# Design review: a three-helix minibinder against PncC

The target is nicotinamide-nucleotide amidohydrolase PncC from the bacterium MarineAlpha11_Bin1.

Target sequence: MIDKNVRTAAQVLIANCLEAGLMVTTVESCTGGLVAASLTEIPGSSAVLDRGFVTYTNEAKNELVDVPMKLFSKVGAVSEEVARAMAVGGIENSRADISVGITGVAGPGQSENKLAGLVHICAARKNTEVLHECCMFVGDRAAVRKASVLKAFELISRLL

Starting minibinder sequence: QNFPRDEVRYLEDFIARLERTDPASASKLAQVLDLAQNGLNYSREEYELTLQFIRQVFTENGNEEGLEIFARLLRQAYEQQLREEAQ

The two are predicted to dock like this:
Amino acid sequence: MIDKNVRTAAQVLIANCLEAGLMVTTVESCTGGLVAASLTEIPGSSAVLDRGFVTYTNEAKNELVDVPMKLFSKVGAVSEEVARAMAVGGIENSRADISVGITGVAGPGQSENKLAGLVHICAARKNTEVLHECCMFVGDRAAVRKASVLKAFELISRLL
Amino acid sequence: QNFPRDEVRYLEDFIARLERTDPASASKLAQVLDLAQNGLNYSREEYELTLQFIRQVFTENGNEEGLEIFARLLRQAYEQQLREEAQ
């Protein structure tokens, strides 16, 4: 069952993107496709969502959205640099005007010596500065994933 | 990291008690304590967010002594990370 707060936020975002005439692409890791799925819950979302990438492995991030392999050994997949590269790669590999990249640790355990709940989210728009937020979300795996979806919507909205 | 045993035990005891009422926060604090003892790999922003989380949980539970201890141990671990990166 899709969370009602997420559905409401998705409705607002879809409406605003339609009004602006802008399309969105998602590049997801720890959220597993939930950002895209939440958007597709909204009737008419096909006019806004161009595509979603689920880049769960480092190789998938490289192959699907051109994240440089060297970043993973230098800074790790859970990093601002990788989230930024994911968002930019989403723009370059889609027809969207705005792309959001999400990489982090949903939990319950740590990953890359980083705490569960630590999530980097970037949103990119063509010819605009990339927005980044480093988040420390509370709660369990489901709560962290839900909070990441809502933050992604917020960052997309800030670029409209 | 050579943290004083009594301080680590104090934090572990608090975390064990917290697990009964807020198991998600307790699990996360245990992870932070483990990472601080075994070495951090944090950006400054990640360090500051982790410290903010610690402050929130300890303040909500009225444990100012635990907050002071944990914040100091985390800062020591972060400073050690920075020294090692400078070499």

Every structure and effect described below was computed, by predicting the complex and judging its binding interface, and none was measured.

## Helix 3 at Lys114, helix 2 along the 108–116 loop

The first mutant carried E46A, on the binder's helix 3. In the presence of E46A, binding to the target was predicted to be greatly diminished relative to the parent, the best design so far and here the starting one. In the parent, Glu46 packed against the target's Lys114, Leu118 and His120, formed a salt bridge with Lys114 and hydrogen-bonded to His120. The model gave no dependable placement for Ala46. Alanine has neither charge nor a polar group, so it could not have replaced the salt bridge or the hydrogen bond, which probably explains the loss. The parent stayed unchanged.

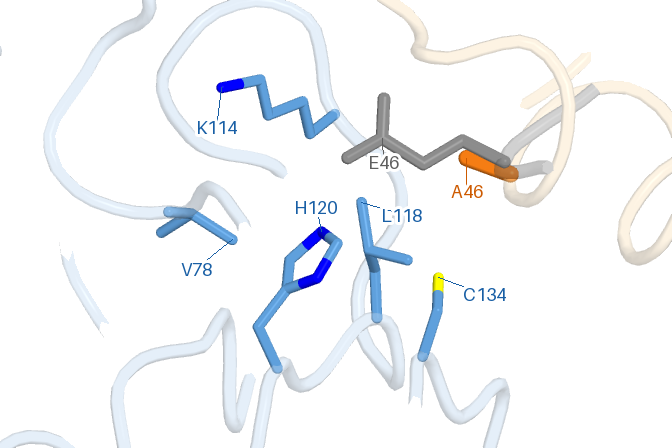
Close-up of E46A, with the old side chain in gray, the new one in orange and the target's Val78, Lys114, Leu118, His120 and Cys134 in blue. In every panel, a dashed line is a polar contact in that particular model; the discussion ignores those that don't recur across predictions.

The next mutant combined S27N and Q31N, both on helix 2. The predicted consequence of S27N with Q31N was weakened binding. Ser27 had no lasting contact with the target, while the side chain of Gln31 hydrogen-bonded to the target's backbone at Pro108 and Ala116. Neither new asparagine was placed with confidence. Asparagine is shorter than glutamine, so position 31 may have lost its reach, but the two mutations were not tested apart. The parent was kept.

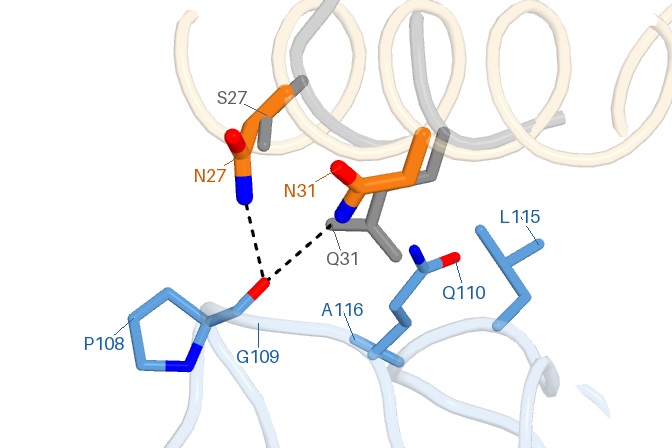
Close-up of S27N and Q31N with the target's Pro108, Gly109, Gln110, Leu115 and Ala116.

Another double mutant paired L35Y on helix 2 with L49Q on helix 3. Should L35Y and L49Q be adopted together, the target was expected to be held more weakly. Leu35 had packed on the target's Gln110, Asn113 and Lys114, and Leu49 on its Cys134 and Cys135. The model was unsure where either replacement would sit. Glutamine is polar where leucine is greasy, which may have cost packing at position 49, though the share of each mutation is unknown. The parent did not change.

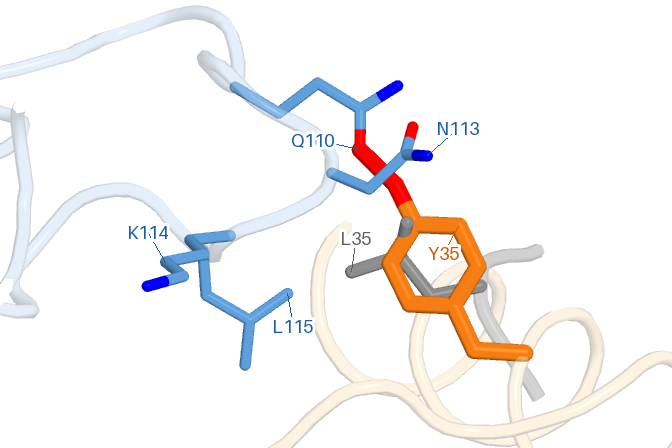
Close-up of L35Y with the target's Gln110, Asn113, Lys114 and Leu115.

Position 35 was then changed alone, to lysine, in L35K. In the presence of L35K, binding to the target was predicted to be greatly diminished. The leucine's contacts with Gln110, Asn113 and Lys114 were the ones at stake, and the new side chain had no reliable position in the model. A likely reason is charge: a second lysine was brought close to the target's own Lys114, in place of a nonpolar side chain. The parent again went forward as it was.

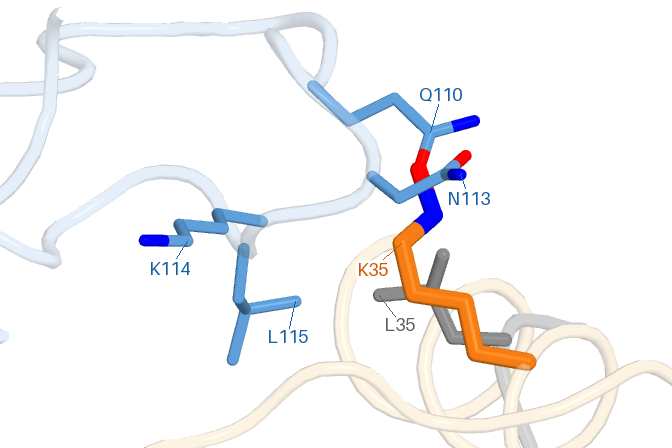
Close-up of L35K with the target's Gln110, Asn113, Lys114 and Leu115.

## Positions 28, 34, 42 and 45

K28Y on helix 2 and E45Y on helix 3 were made together. The predicted consequence of K28Y with E45Y was much weaker binding. Lys28 had packed on the target's Leu115 and hydrogen-bonded through its side chain to the backbone of Ala116 and Phe137. Glu45 had packed on Cys134 while lying near Glu80, a residue of like charge. Neither tyrosine could be placed confidently. Bulky rings may have fitted poorly where slimmer chains had been, but the pair cannot be separated. The parent was retained.

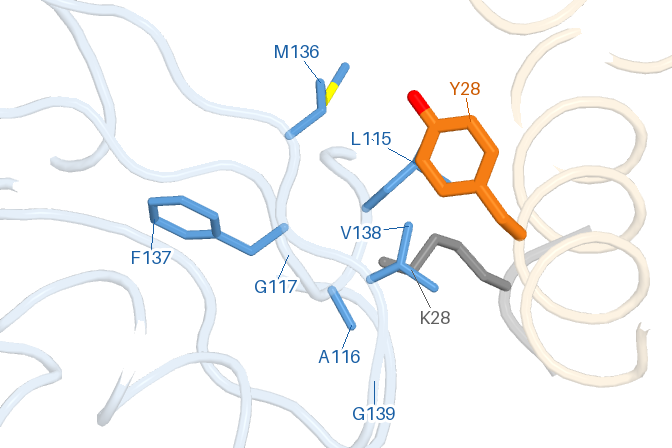
Close-up of K28Y with the target's Leu115, Ala116, Gly117, Met136, Phe137, Val138 and Gly139.

The next mutant carried D34E, on helix 2. Should D34E be adopted, the target was expected to be held about equally tightly. Asp34 had only a slight contact with the target's Gln110, and Glu34 had the same. The mutation lengthened the side chain but kept its negative charge, at a position that touched little, so a small effect is unsurprising. With no gain predicted, the parent kept Asp34.

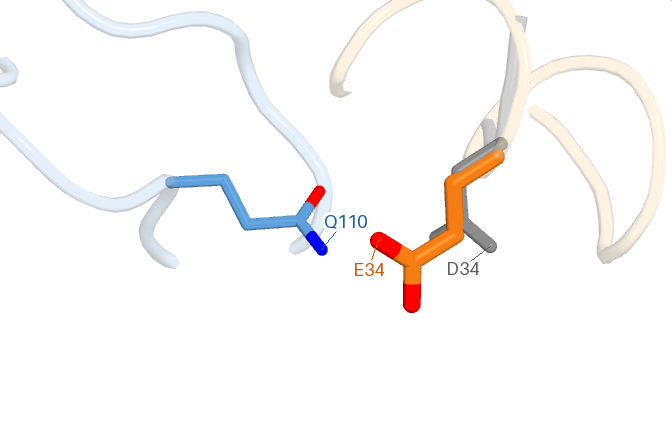
Close-up of D34E with the target's Gln110.

Y42L altered the loop between helices 2 and 3. In the presence of Y42L, binding to the target was predicted to be enhanced. This is not what the contacts alone would suggest. Tyr42 had packed on the target's Lys114, whereas Leu42 made only a glancing contact with Asn113, and the binder's Lys28 no longer packed on Leu115. The listed contacts do not explain the improvement. Y42L was carried forward, and the parent now had Leu42.

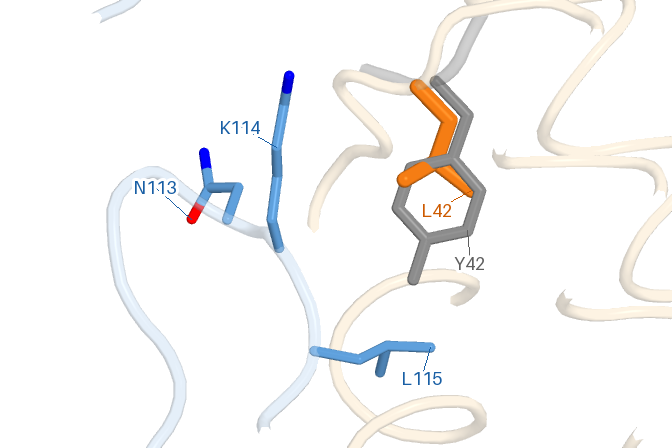
Close-up of Y42L with the target's Asn113, Lys114 and Leu115.

E45R reversed the charge at position 45 on helix 3. The predicted consequence of E45R was essentially preserved binding. Glu45 sat near the like-charged Glu80 of the target and packed on Cys134. Arg45 removed that clash of charges and kept the packing on Cys134, but no new contact with Glu80 appeared. The retained packing may be why so little changed. The parent kept Glu45.

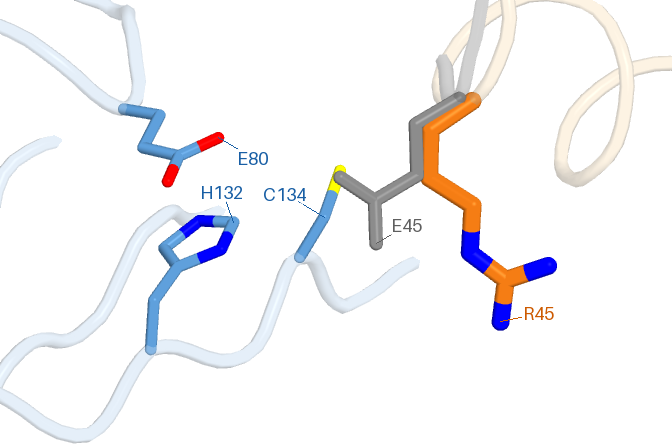
Close-up of E45R with the target's Glu80, His132 and Cys134.

## The strand face and the helix 2 contact with Leu115

L49W enlarged a helix 3 residue facing the target's strands. Should L49W be adopted, the target was expected to be held far more weakly. Leu49 had packed on Cys134 and Cys135. Trp49 kept the packing on Cys134 and added a side-chain hydrogen bond to that residue's backbone, but lost Cys135. Elsewhere, the binder's Asn41 gained a hydrogen bond to the backbone of Glu112. Two added hydrogen bonds did not rescue the mutant, perhaps because tryptophan was too large for this spot. The parent kept Leu49.

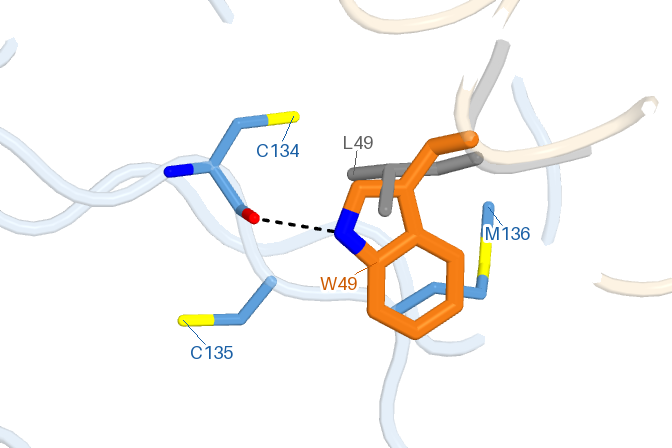
Close-up of L49W with the target's Cys134, Cys135 and Met136.

E46D returned to position 46 on helix 3, this time keeping the negative charge. In the presence of E46D, binding to the target was predicted to be greatly diminished. Glu46 still held its salt bridge with Lys114, its hydrogen bond to His120 and its packing on both residues and Leu118. The model could not settle Asp46. Aspartate is one carbon shorter, so the likely problem is reach, which charge alone did not make up for. The parent kept Glu46.

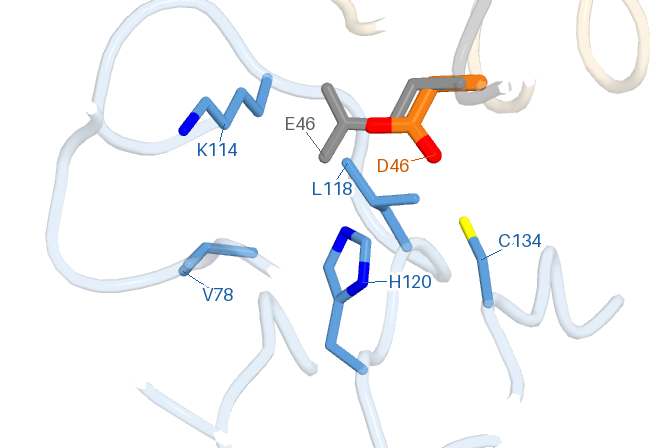
Close-up of E46D with the target's Val78, Lys114, Leu118, His120 and Cys134.

V32A trimmed a nonpolar side chain on helix 2. The predicted consequence of V32A was much stronger binding. Val32 had packed on the target's Leu115, and Ala32 scarcely reached it. The binder's Leu35 also lost its packing on Leu115. Meanwhile Lys28 exchanged its hydrogen bond to the backbone of Ala116 for one to Gly139 and now packed on Ala116, while Phe53 gained packing on Met136. The smaller side chain may have let its neighbours settle closer to the target. V32A was carried forward, so the parent now held Leu42 and Ala32.

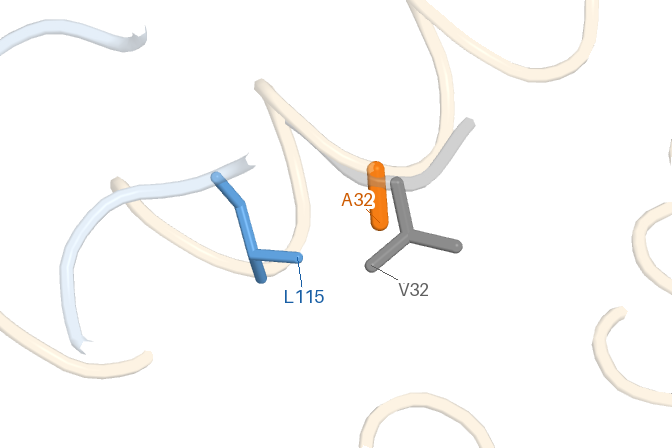
Close-up of V32A with the target's Leu115.

## Helix 2 and helix 3 around the new parent

L35M swapped one nonpolar side chain for another on helix 2. Should L35M be adopted, the target was expected to be held more weakly. Leu35 had packed on Gln110, Asn113 and Lys114. Met35 kept the last two and gained Leu115, but lost Gln110, and the binder's Phe53 lost its packing on Met136 and Val138. The lost Phe53 contacts may account for the drop, since position 35 itself stayed well packed. The parent kept Leu35.

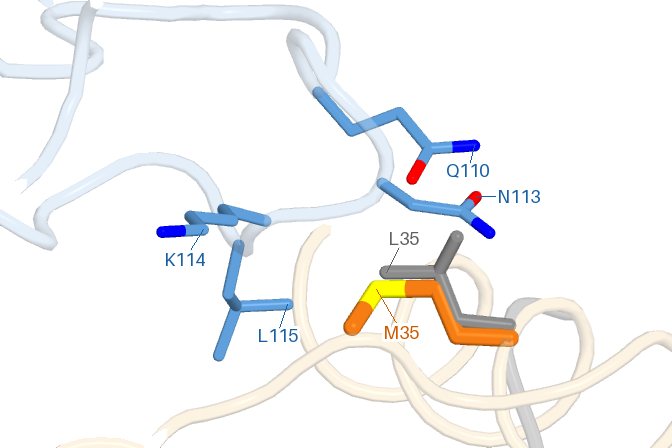
Close-up of L35M with the target's Gln110, Asn113, Lys114 and Leu115.

S27F on helix 2 was combined with E45M on helix 3. In the presence of S27F and E45M, binding to the target was predicted to be diminished. Both new side chains made contact: Phe27 packed on Pro108, which Ser27 had only grazed, and Met45 packed on His132 and Cys134, without Glu45's like charge near Glu80. Elsewhere, Lys28 regained its hydrogen bond to the backbone of Ala116 but lost its packing there and its bond to Gly139, and Phe53 lost Met136. Those losses may have outweighed the new packing; which mutation caused them is unclear. The parent was unchanged.

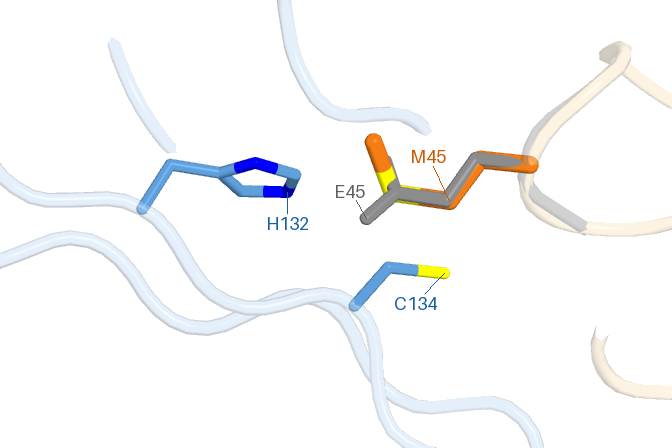
Close-up of E45M with the target's His132 and Cys134.

D34G on helix 2 was made together with E45D on helix 3. The predicted consequence of D34G with E45D was weakened binding. Gly34 lost the slight touch on Gln110, while Asp45 kept both the packing on Cys134 and the like charge near Glu80. Leu35 gained Leu115, but Lys28 lost its hydrogen bond to Gly139, and Phe53 lost Met136 and Val138. Glycine makes helices more flexible, which may have contributed, though the pair was not split. The parent kept both original residues.

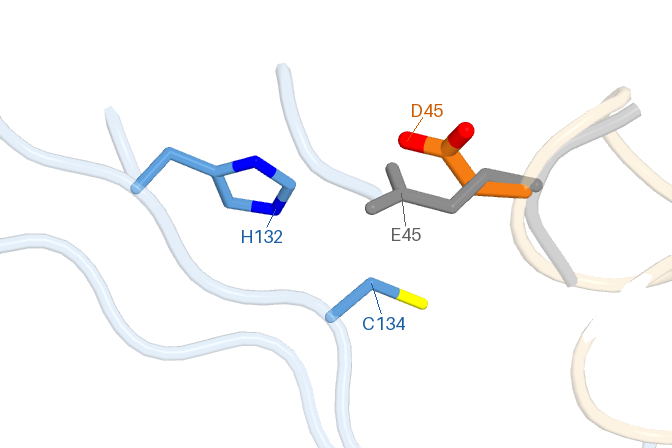
Close-up of E45D with the target's His132 and Cys134.

## Backbone contacts of helix 2, and Lys114 again

S27N and K28Q changed neighbouring residues on helix 2. Should S27N and K28Q be adopted together, the target was expected to be held more tightly. Asn27 hydrogen-bonded to the backbone of Pro108, where Ser27 had made only slight contact. Gln28 kept Lys28's bonds to the backbone of Phe137 and Gly139, added one to Ala116, and packed on Met136 as well as Ala116. Leu35 also gained Leu115, and Asn41 a hydrogen bond to the backbone of Glu112. Uncharged polar side chains seem well suited to this exposed backbone, though the mutations were not separated. Both were carried forward, joining Leu42 and Ala32 in the parent.

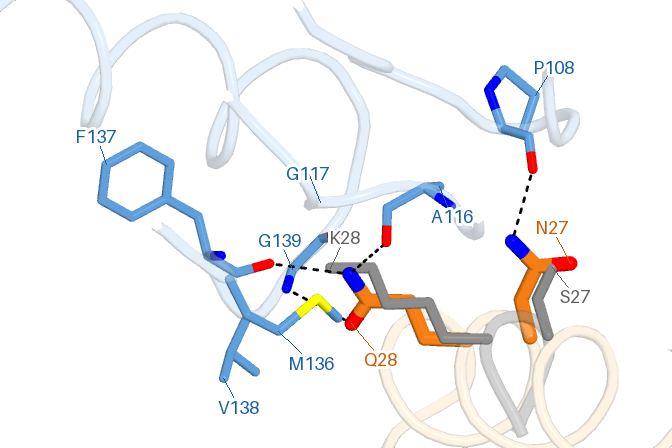
Close-up of S27N and K28Q with the target's Pro108, Ala116, Gly117, Met136, Phe137, Val138 and Gly139.

E46H and L49M were made together on helix 3. In the presence of E46H and L49M, binding to the target was predicted to be greatly diminished. His46 kept the packing on Lys114, Leu118 and His120 and the hydrogen bond to His120, but not the salt bridge with Lys114. Met49 kept both cysteines and added Met136, and Ala32 now packed on Leu115. Losing the negative charge opposite Lys114 is the most evident cost, although L49M may have contributed. The parent stayed as it was.

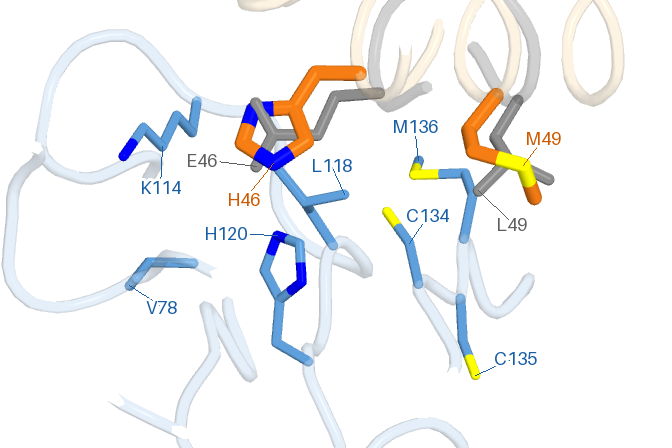
Close-up of E46H and L49M with the target's Val78, Lys114, Leu118, His120, Cys134, Cys135 and Met136.

## The overall best design

The best design was therefore the parent carrying S27N, K28Q, V32A and Y42L, predicted to bind far better than the starting minibinder.

Final minibinder sequence: QNFPRDEVRYLEDFIARLERTDPASANQLAQALDLAQNGLNLSREEYELTLQFIRQVFTENGNEEGLEIFARLLRQAYEQQLREEAQ

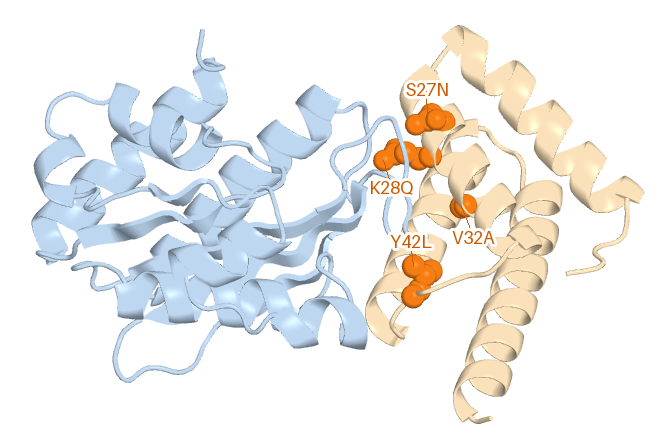
The whole final complex, with the target in pale blue, the binder in pale orange and the side chains that differ from the start as orange spheres.

## What this target wants from a binder

The predictions most clearly favor glutamate at position 46, where it can meet Lys114 and His120. Alanine and aspartate each failed there alone, and histidine failed alongside L49M, so both negative charge and length appear to matter.

Leucine is favored at position 35, against Gln110, Asn113, Lys114 and Leu115. Lysine was much worse and methionine worse; tyrosine was tested only in a losing pair. Leucine also looks best at 49, against the strand cysteines. Tryptophan is to be avoided there, while the evidence against glutamine and methionine comes only from pairs.

Along the target's exposed backbone, from Pro108 to Ala116 and from Phe137 to Gly139, the predictions favor polar, uncharged side chains: Asn27, Gln28 and Gln31. Asn27 and Gln28 were credited only as a pair, and asparagine at 31 was tried only beside S27N, in an earlier parent.

Small alanine is favored over valine at 32, and leucine over tyrosine at 42, although the contacts do not explain the second preference. Positions 34 and 45 look more forgiving: D34E and E45R changed little, and the other substitutions there lost only in pairs. Finally, Phe53 was never mutated, but its packing on Met136 and Val138 is worth protecting, because several weaker mutants lost some or all of it.